# Side-chain replacements in a nanobody against an archaeal DUF47 family protein

Target, an archaeal DUF47 family protein (possibly a single domain): MSKAIYWQYNEFIQSRKEKLVKMLISEIIFLKTNIQKVRNQTEIQELKIALDKLEFLLTKLEKVSSDIPETDFDKIIMLIYGIFKVIAEKLEV

Starting nanobody, numbered sequentially like the target: EVQLVESGGGLVQAGESLRLSCAASGSVLSDYRVGWYRQPPGKQREGVAAINPFDITTYAESVKGRFAISKANAKNTVYLQMNSLRPEDTAVYYCKVSRGIRDYWGQGTQVTVSS

Predicted starting complex, target first:
Amino acid sequence: MSKAIYWQYNEFIQSRKEKLVKMLISEIIFLKTNIQKVRNQTEIQELKIALDKLEFLLTKLEKVSSDIPETDFDKIIMLIYGIFKVIAEKLEV
Amino acid sequence: EVQLVESGGGLVQAGESLRLSCAASGSVLSDYRVGWYRQPPGKQREGVAAINPFDITTYAESVKGRFAISKANAKNTVYLQMNSLRPEDTAVYYCKVSRGIRDYWGQGTQVTVSS
Repeated sequence: MSKAIYWQYNEFIQSRKEKLVKMLISEIIFLKTNIQKVRNQTEIQELKIALDKLEFLLTKLEKVSSDIPETDFDKIIMLIYGIFKVIAEKLEV
Repeated sequence: EVQLVESGGGLVQAGESLRLSCAASGSVLSDYRVGWYRQPPGKQREGVAAINPFDITTYAESVKGRFAISKANAKNTVYLQMNSLRPEDTAVYYCKVSRGIRDYWGQGTQVTVSS
């Protein structure tokens, strides 16, 4: 692999990481702000667990480098999507 | 400066469809949570539909199965497809972008559904 190709790949990974981190931080803030509006104690606890998982995935996403396979990067993204899919049913619009 | 412009409202008969558009400048909509809200005559503003940066959608129970939120990132635009419209859907519809703790609102577009 040429140094130019490796550098281009690293730049691509870092650019995607930065965008995803920004997006995830924005949604974590939304969840923290809106969890107070949920009155069902079971749903509140489920949302707190989901929020903890999202914060953990944020730390993993922040540590992503060009040394990891793209499939491992995609796994982090899919876990984030899966968490949001589950909790969307519990959030008011 | 973030600016949101809603369009596509109008007068329709019950059972018909409309598509609302929310076009943005000064912000990349795909990065943030975008929602549609409505204010029926004499009532408080209520949430209708939202899409988050990861493309997860949420709907008010009263519109599930009839309305669909979507986005066109190349146009920096979010849509609300409204099918099977009912007189109770009559409202001013607003687009909102949530950027962290700041909310930005459009000026609204009127939807009137006659029986």

All structures and effects on binding described here are computed predictions, not measurements.

## T58K

For T58K, the predicted outcome is essentially no change in affinity. The binder's Thr58, in CDR2, rests against target Val93. Lysine keeps that contact and reaches far enough to hydrogen-bond with the backbone of target Ala88 and Glu89. Losses elsewhere, including the salt bridge from binder Asp31 to target Lys22, may cancel the benefit. The starting design remains the running best.

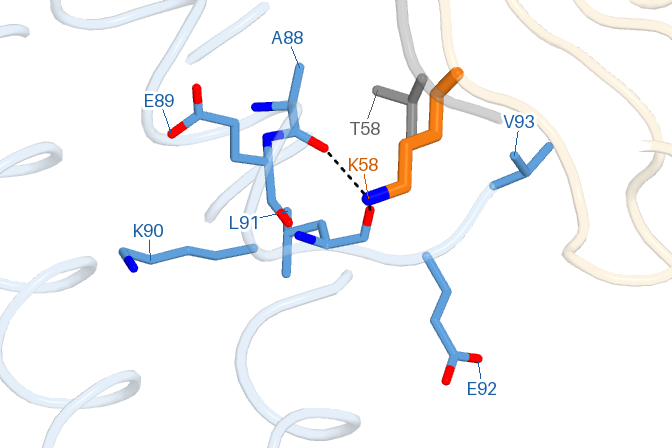
T58K near target Ala88, Glu89 and Val93, with the old side chain in gray, the new one in orange and target residues in blue. Dashes in these pictures mark polar contacts in a single prediction; some don't hold up in repeat predictions, and the text doesn't count them.

## F54W and I101V

Once F54W and I101V are made, the predicted interaction is severely undermined. Phe54, in CDR2, lies among target Met23, Leu24, Ile80, Tyr81 and Phe84. Tryptophan gives up Leu24 and Ile80 and meets Glu27 instead, suggesting that its larger ring fits this hydrophobic patch poorly. In CDR3, valine only grazes target Ile29, as isoleucine did. Neither replacement is tested alone, and both are dropped.

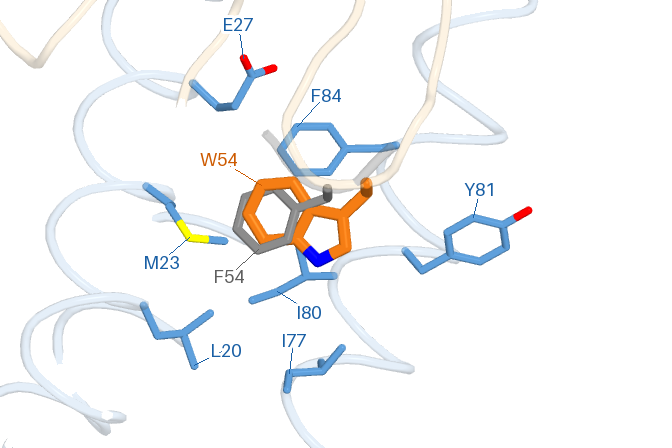
F54W with target Met23, Glu27, Ile80, Tyr81 and Phe84.

## P53S

Where P53S is made, the binder's computed affinity falls steeply. Pro53, in CDR2, touches target Met23 and Glu27, whereas serine retains only Met23. The neighboring binder residues Asn52 and Phe54 also lose some packing. Proline's rigid ring probably helps hold this loop in shape, and it stays.

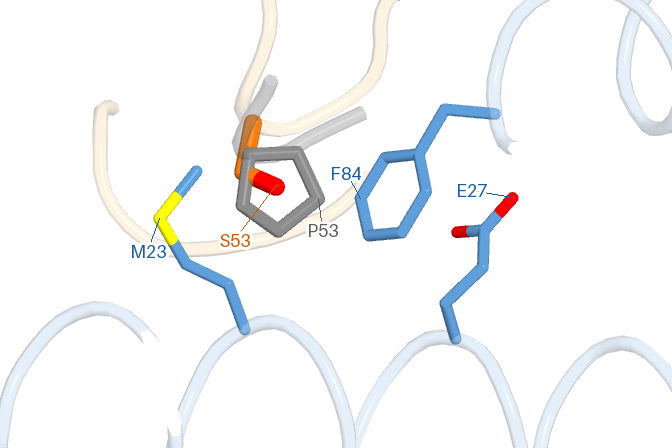
P53S beside target Met23, Glu27 and Phe84.

## S98N

S98N brings a predicted gain of affinity. Ser98, in CDR3, makes only glancing contact with target Ser26. The longer asparagine settles against target Phe30, and an amide lying against an aromatic ring is a plausible source of the gain. This design becomes the running best.

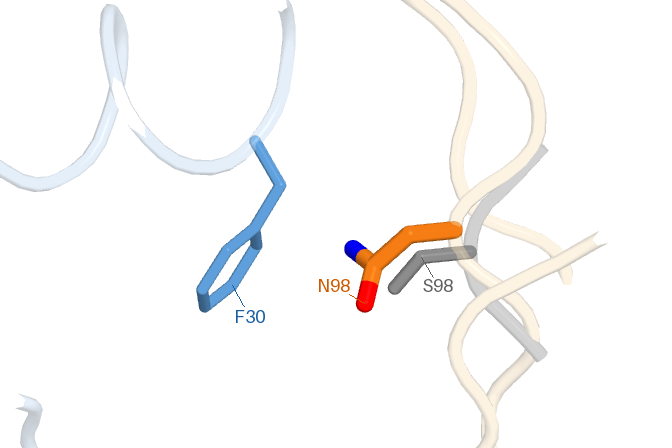
S98N next to target Phe30.

## T58S

With T58S in place, the modelled interaction is weakened. Serine lacks threonine's methyl group and merely brushes target Ala88 and Val93, while binder Tyr32 loses contact with target Ser26. Since threonine and lysine both reach Val93, serine appears too small for this position. Thr58 is retained.

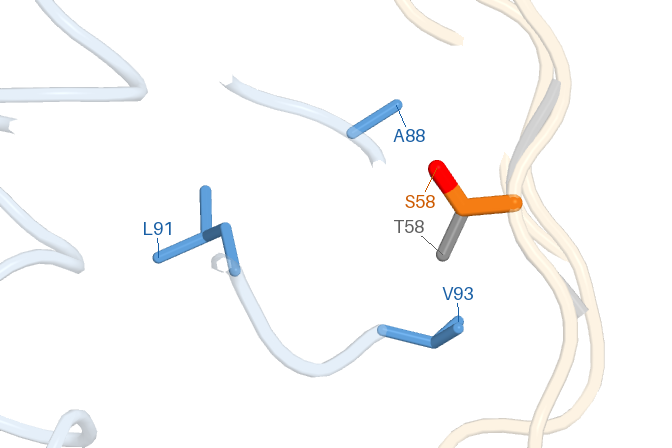
T58S near target Ala88, Leu91 and Val93.

## D31L

Where D31L is made, predicted affinity climbs. Asp31, in CDR1, forms salt bridges with target Lys19 and Lys22. Leucine trades them for nonpolar contact with Lys19 and Met23. Elsewhere, binder Phe54 gains target Ile77, and binder Asn98 gains a backbone hydrogen bond with target Ser26. Exposed salt bridges often contribute little because water competes for the charges, so covering methionine and the hydrocarbon stem of lysine may be worth more. Leu31 joins Asn98 in the running best.

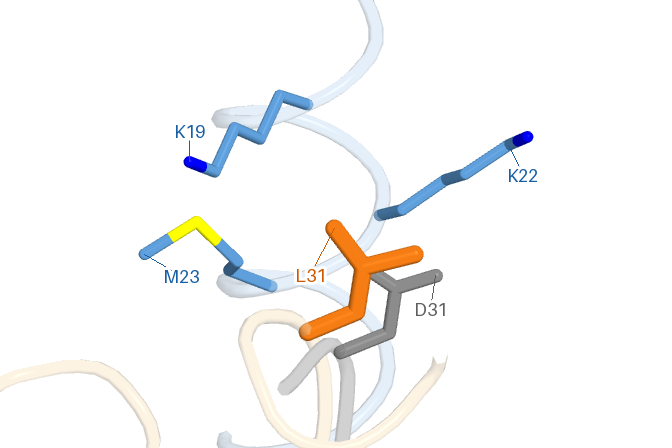
D31L with target Lys19, Lys22 and Met23.

## I56E and R99H

For I56E with R99H, the predicted outcome is a large loss of affinity. Ile56, in CDR2, lies against target Tyr81, Phe84 and Lys85. Glutamate hydrogen-bonds to Tyr81 but abandons Phe84, and a charge may be costly beside this hydrophobic surface. Binder Asn52 also loses its hydrogen bond to target Glu27, and binder Glu61 comes near the like-charged target Glu92. In CDR3, His99 skims target Ser26 just as arginine did. The contacts point toward I56E without isolating it, and neither replacement is kept.

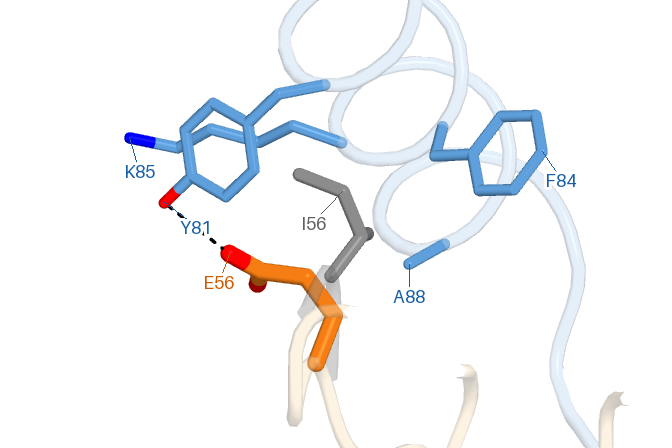
I56E among target Tyr81, Phe84, Lys85 and Ala88.

## G100F

Once G100F is made, the predicted interaction is badly undermined. Gly100, in CDR3, forms a backbone hydrogen bond with target Ser26. The phenylalanine variant cannot be placed reliably on the target, so its contacts are unknown. Such a close approach to the helix probably leaves no room for a ring, and glycine stays.

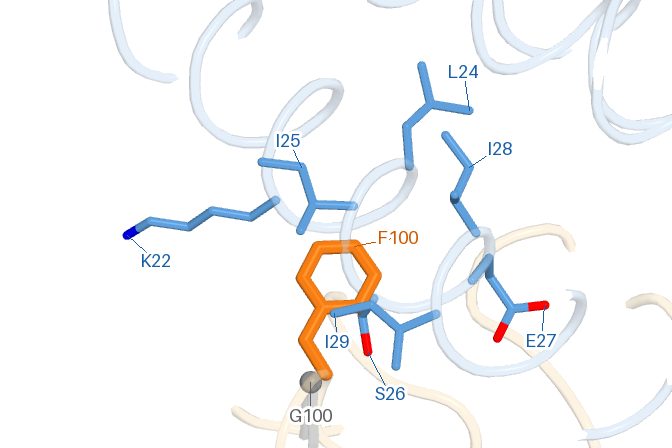
G100F laid onto the earlier design's pose, near target Ile25, Ser26 and Ile29.

## N52L and T58K

Where N52L and T58K are made together, computed affinity rises. In CDR2, Leu52 surrenders asparagine's hydrogen bond to target Glu27 and lightly touches Glu27, Phe84 and Ala88. Lys58 again bonds to the backbone of target Ala88 and Glu89 while resting on Val93.

The binder also shifts, bringing CDR1 against a further stretch of the target. Binder Gly26 forms a backbone-to-backbone hydrogen bond with target Tyr9, and binder Val28 gains both packing and a backbone hydrogen bond with target Glu11. These contacts may outweigh those lost, such as binder Pro53 with target Glu27. T58K alone was neutral in an earlier background, but N52L is never tested alone, so the credit belongs to the pair. Both enter the running best.

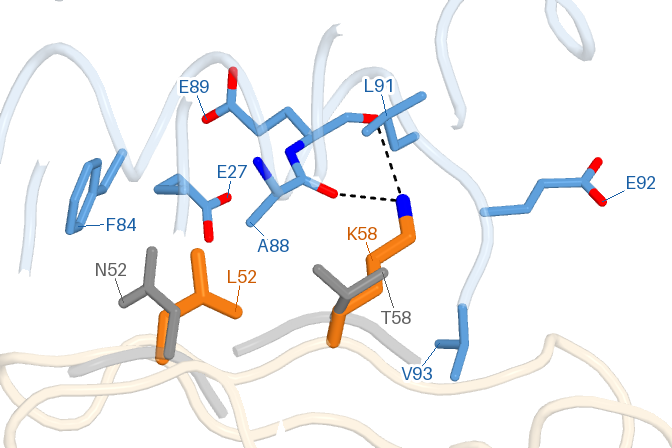
N52L and T58K with target Glu27, Phe84, Ala88, Glu89 and Val93.

## P53Y and F54K

P53Y with F54K gives a large predicted loss of affinity. In the running best, Pro53 contacts target Met23 and Phe84, and Phe54 nestles among target Met23, Ile77, Ile80, Tyr81 and Phe84. No dependable binding arrangement emerges for the variant. Either exchanging proline for a bulky ring or putting a charge into the hydrophobic patch could be responsible. Both replacements are discarded.

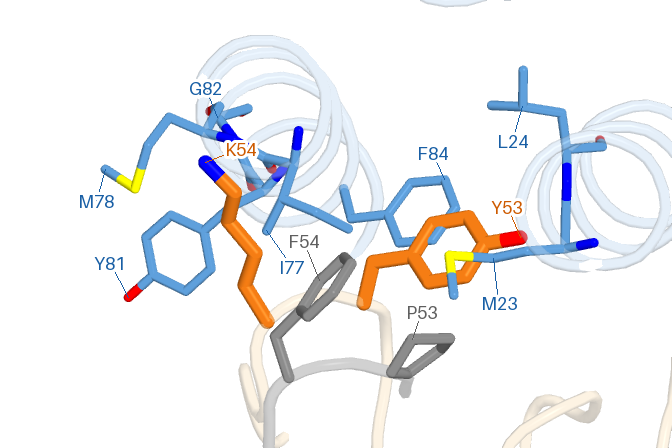
P53Y and F54K laid onto the earlier design's pose, near target Met23, Ile77, Tyr81 and Phe84.

## G26K and V28P

Once G26K and V28P are made, the modelled interaction is preserved at about the level of the running best. In CDR1, Lys26 loses glycine's backbone bond with target Tyr9 and finds no lasting partner. Pro28 still leans on target Glu11, but it has no backbone NH, and valine's hydrogen bond disappears. That these losses cost so little suggests this edge of the interface is forgiving. The running best is unchanged.

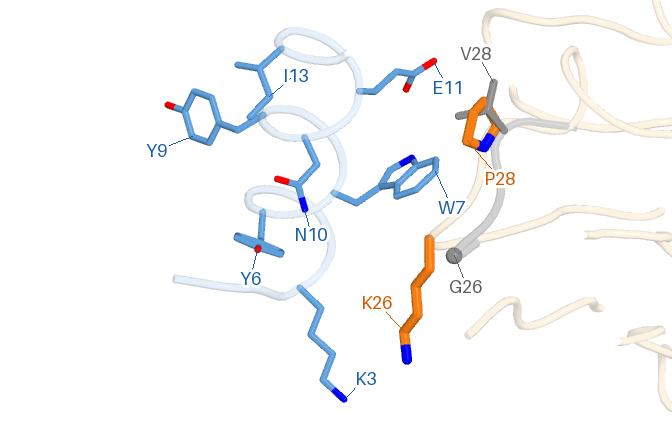
G26K and V28P near target Tyr9, Glu11 and Ile13.

## F54D

Where F54D is made, expected affinity drops sharply. Aspartate replaces the ring that spans target Met23, Ile77, Ile80, Tyr81 and Phe84, and the variant has no convincing position on the target. A short, charged side chain would leave this patch uncovered and be costly to strip of water. As a lone replacement, it shows directly that the prediction depends on position 54. Phenylalanine stays.

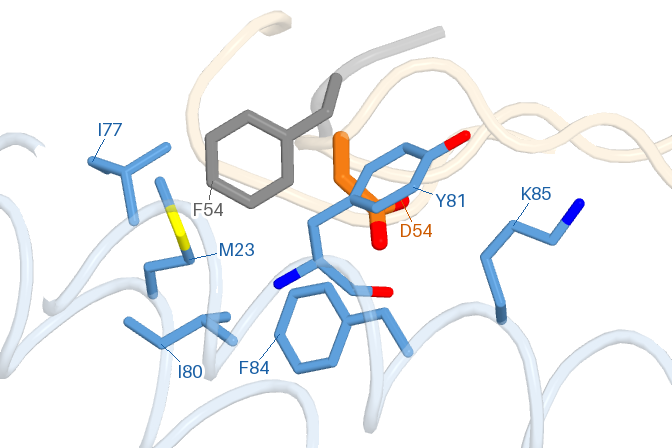
F54D laid onto the earlier design's pose, among target Met23, Ile77, Ile80, Tyr81 and Phe84.

## F54W and K58L

For F54W with K58L, the predicted outcome is a large loss of affinity. The binder adopts a different pose, with Trp54 against target Lys22 and Met23, away from most of the hydrophobic patch. Leu58 cannot make lysine's side-chain hydrogen bonds and moves onto target Tyr81, Phe84 and Lys85. Tryptophan has now appeared in two much weaker predictions, which casts suspicion on it, although each included another replacement. The pair is dropped.

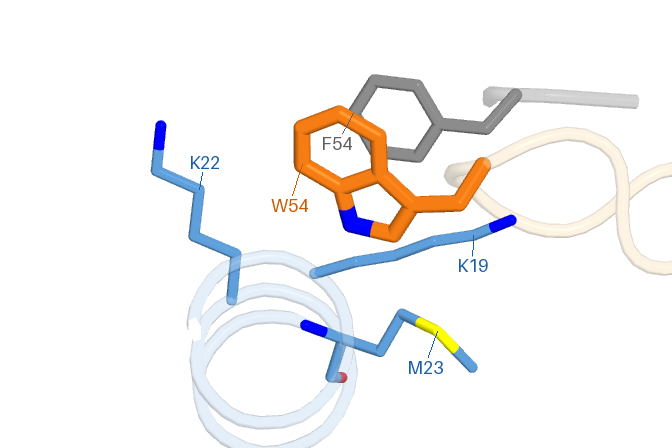
F54W near target Lys19, Lys22 and Met23, with the old binder laid onto the new pose.

## S27L

With S27L in place, the predicted interaction is essentially preserved. Ser27, in CDR1, shares a backbone hydrogen bond with target Tyr9, while leucine only brushes Tyr9 and Glu11. Binder Arg99 loses packing with target Glu11 but also escapes the like charge of target Lys22, so small losses and gains may balance. The running best keeps serine.

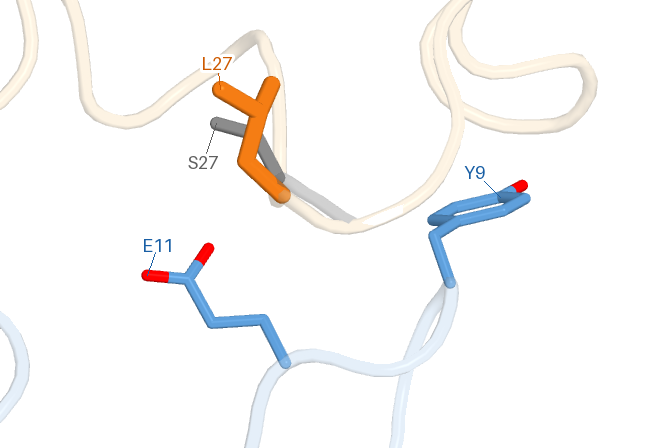
S27L beside target Tyr9 and Glu11.

## V28L and G100P

Where V28L and G100P are made, computed affinity falls steeply. Leu28 loses valine's hold on target Glu11. Pro100 gives up glycine's backbone bond with target Ser26 and, in a different pose, lands on target Met23, Glu27, Ile80, Tyr81 and Phe84, largely the patch that binder Phe54 had occupied. The result is consistent with a need for glycine at position 100, though V28L may contribute. Neither is carried forward.

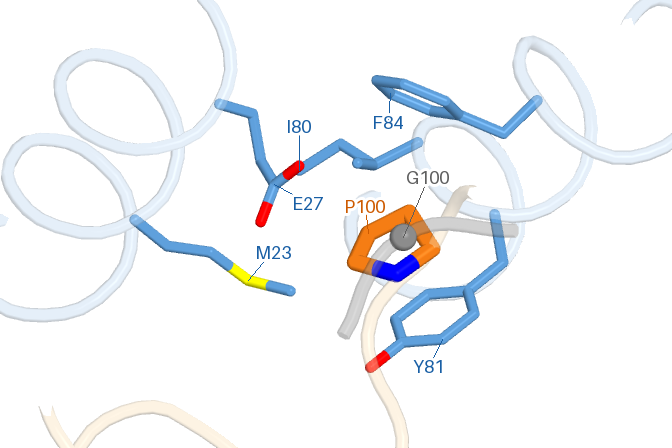
G100P among target Met23, Glu27, Ile80, Tyr81 and Phe84, with the old binder laid onto the new pose.

## F54Y and I101A

F54Y with I101A leaves predicted affinity about the same. Tyr54 keeps target Met23, Ile77 and Tyr81 but loses Ile80 and Phe84, and Ala101 only grazes target Ile29, which isoleucine contacted more fully. A six-membered aromatic ring thus seems sufficient at position 54, and bulk at position 101 appears dispensable. With no gain, the running best stands.

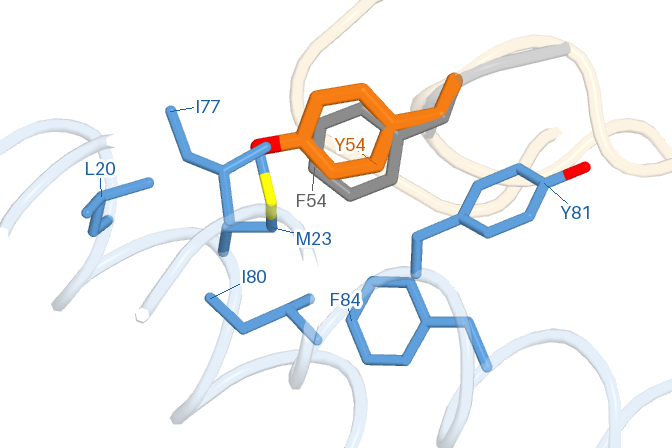
F54Y among target Met23, Ile77, Ile80, Tyr81 and Phe84.

## What the target wants from a binder

The best design overall carries D31L, N52L, T58K and S98N. Its interface is modelled with confidence, and its predicted binding is far better than that of the starting nanobody.

Final sequence: EVQLVESGGGLVQAGESLRLSCAASGSVLSLYRVGWYRQPPGKQREGVAAILPFDITKYAESVKGRFAISKANAKNTVYLQMNSLRPEDTAVYYCKVNRGIRDYWGQGTQVTVSS

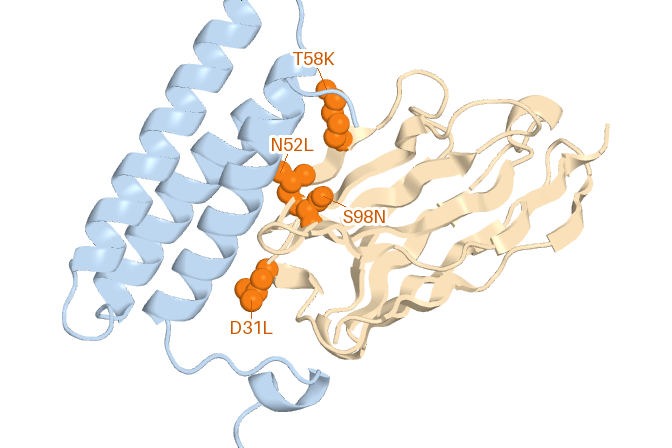
The whole final complex, with the target in pale blue, the binder in pale orange and the side chains that differ from the start as orange spheres.

The predictions favor an interface centered on the hydrophobic helical surface formed by target Met23, Ile77, Ile80, Tyr81 and Phe84. The binder covers it with phenylalanine at position 54, where tyrosine also appears acceptable, flanked by a rigid Pro53 and a nonpolar Ile56. Leu52 and Lys58 are favored as a pair, with lysine reaching the target backbone at Ala88 and Glu89.

Around this center, the predictions prefer leucine to aspartate at binder position 31, despite the nearby target lysines, and asparagine at position 98 against target Phe30. They favor glycine at position 100, where the backbone meets target Ser26. Binder Arg33 keeps its salt bridge with target Glu27 but was never varied. Binder positions 26 to 28 and 101 tolerate some change without predicted benefit.

The clearest replacements to avoid, each computed to weaken binding on its own, are aspartate at binder position 54, serine at 53 or 58, and phenylalanine at 100. Tryptophan or lysine at 54, tyrosine at 53, glutamate at 56 and proline at 100 also look unfavorable, though each was tested only alongside another replacement.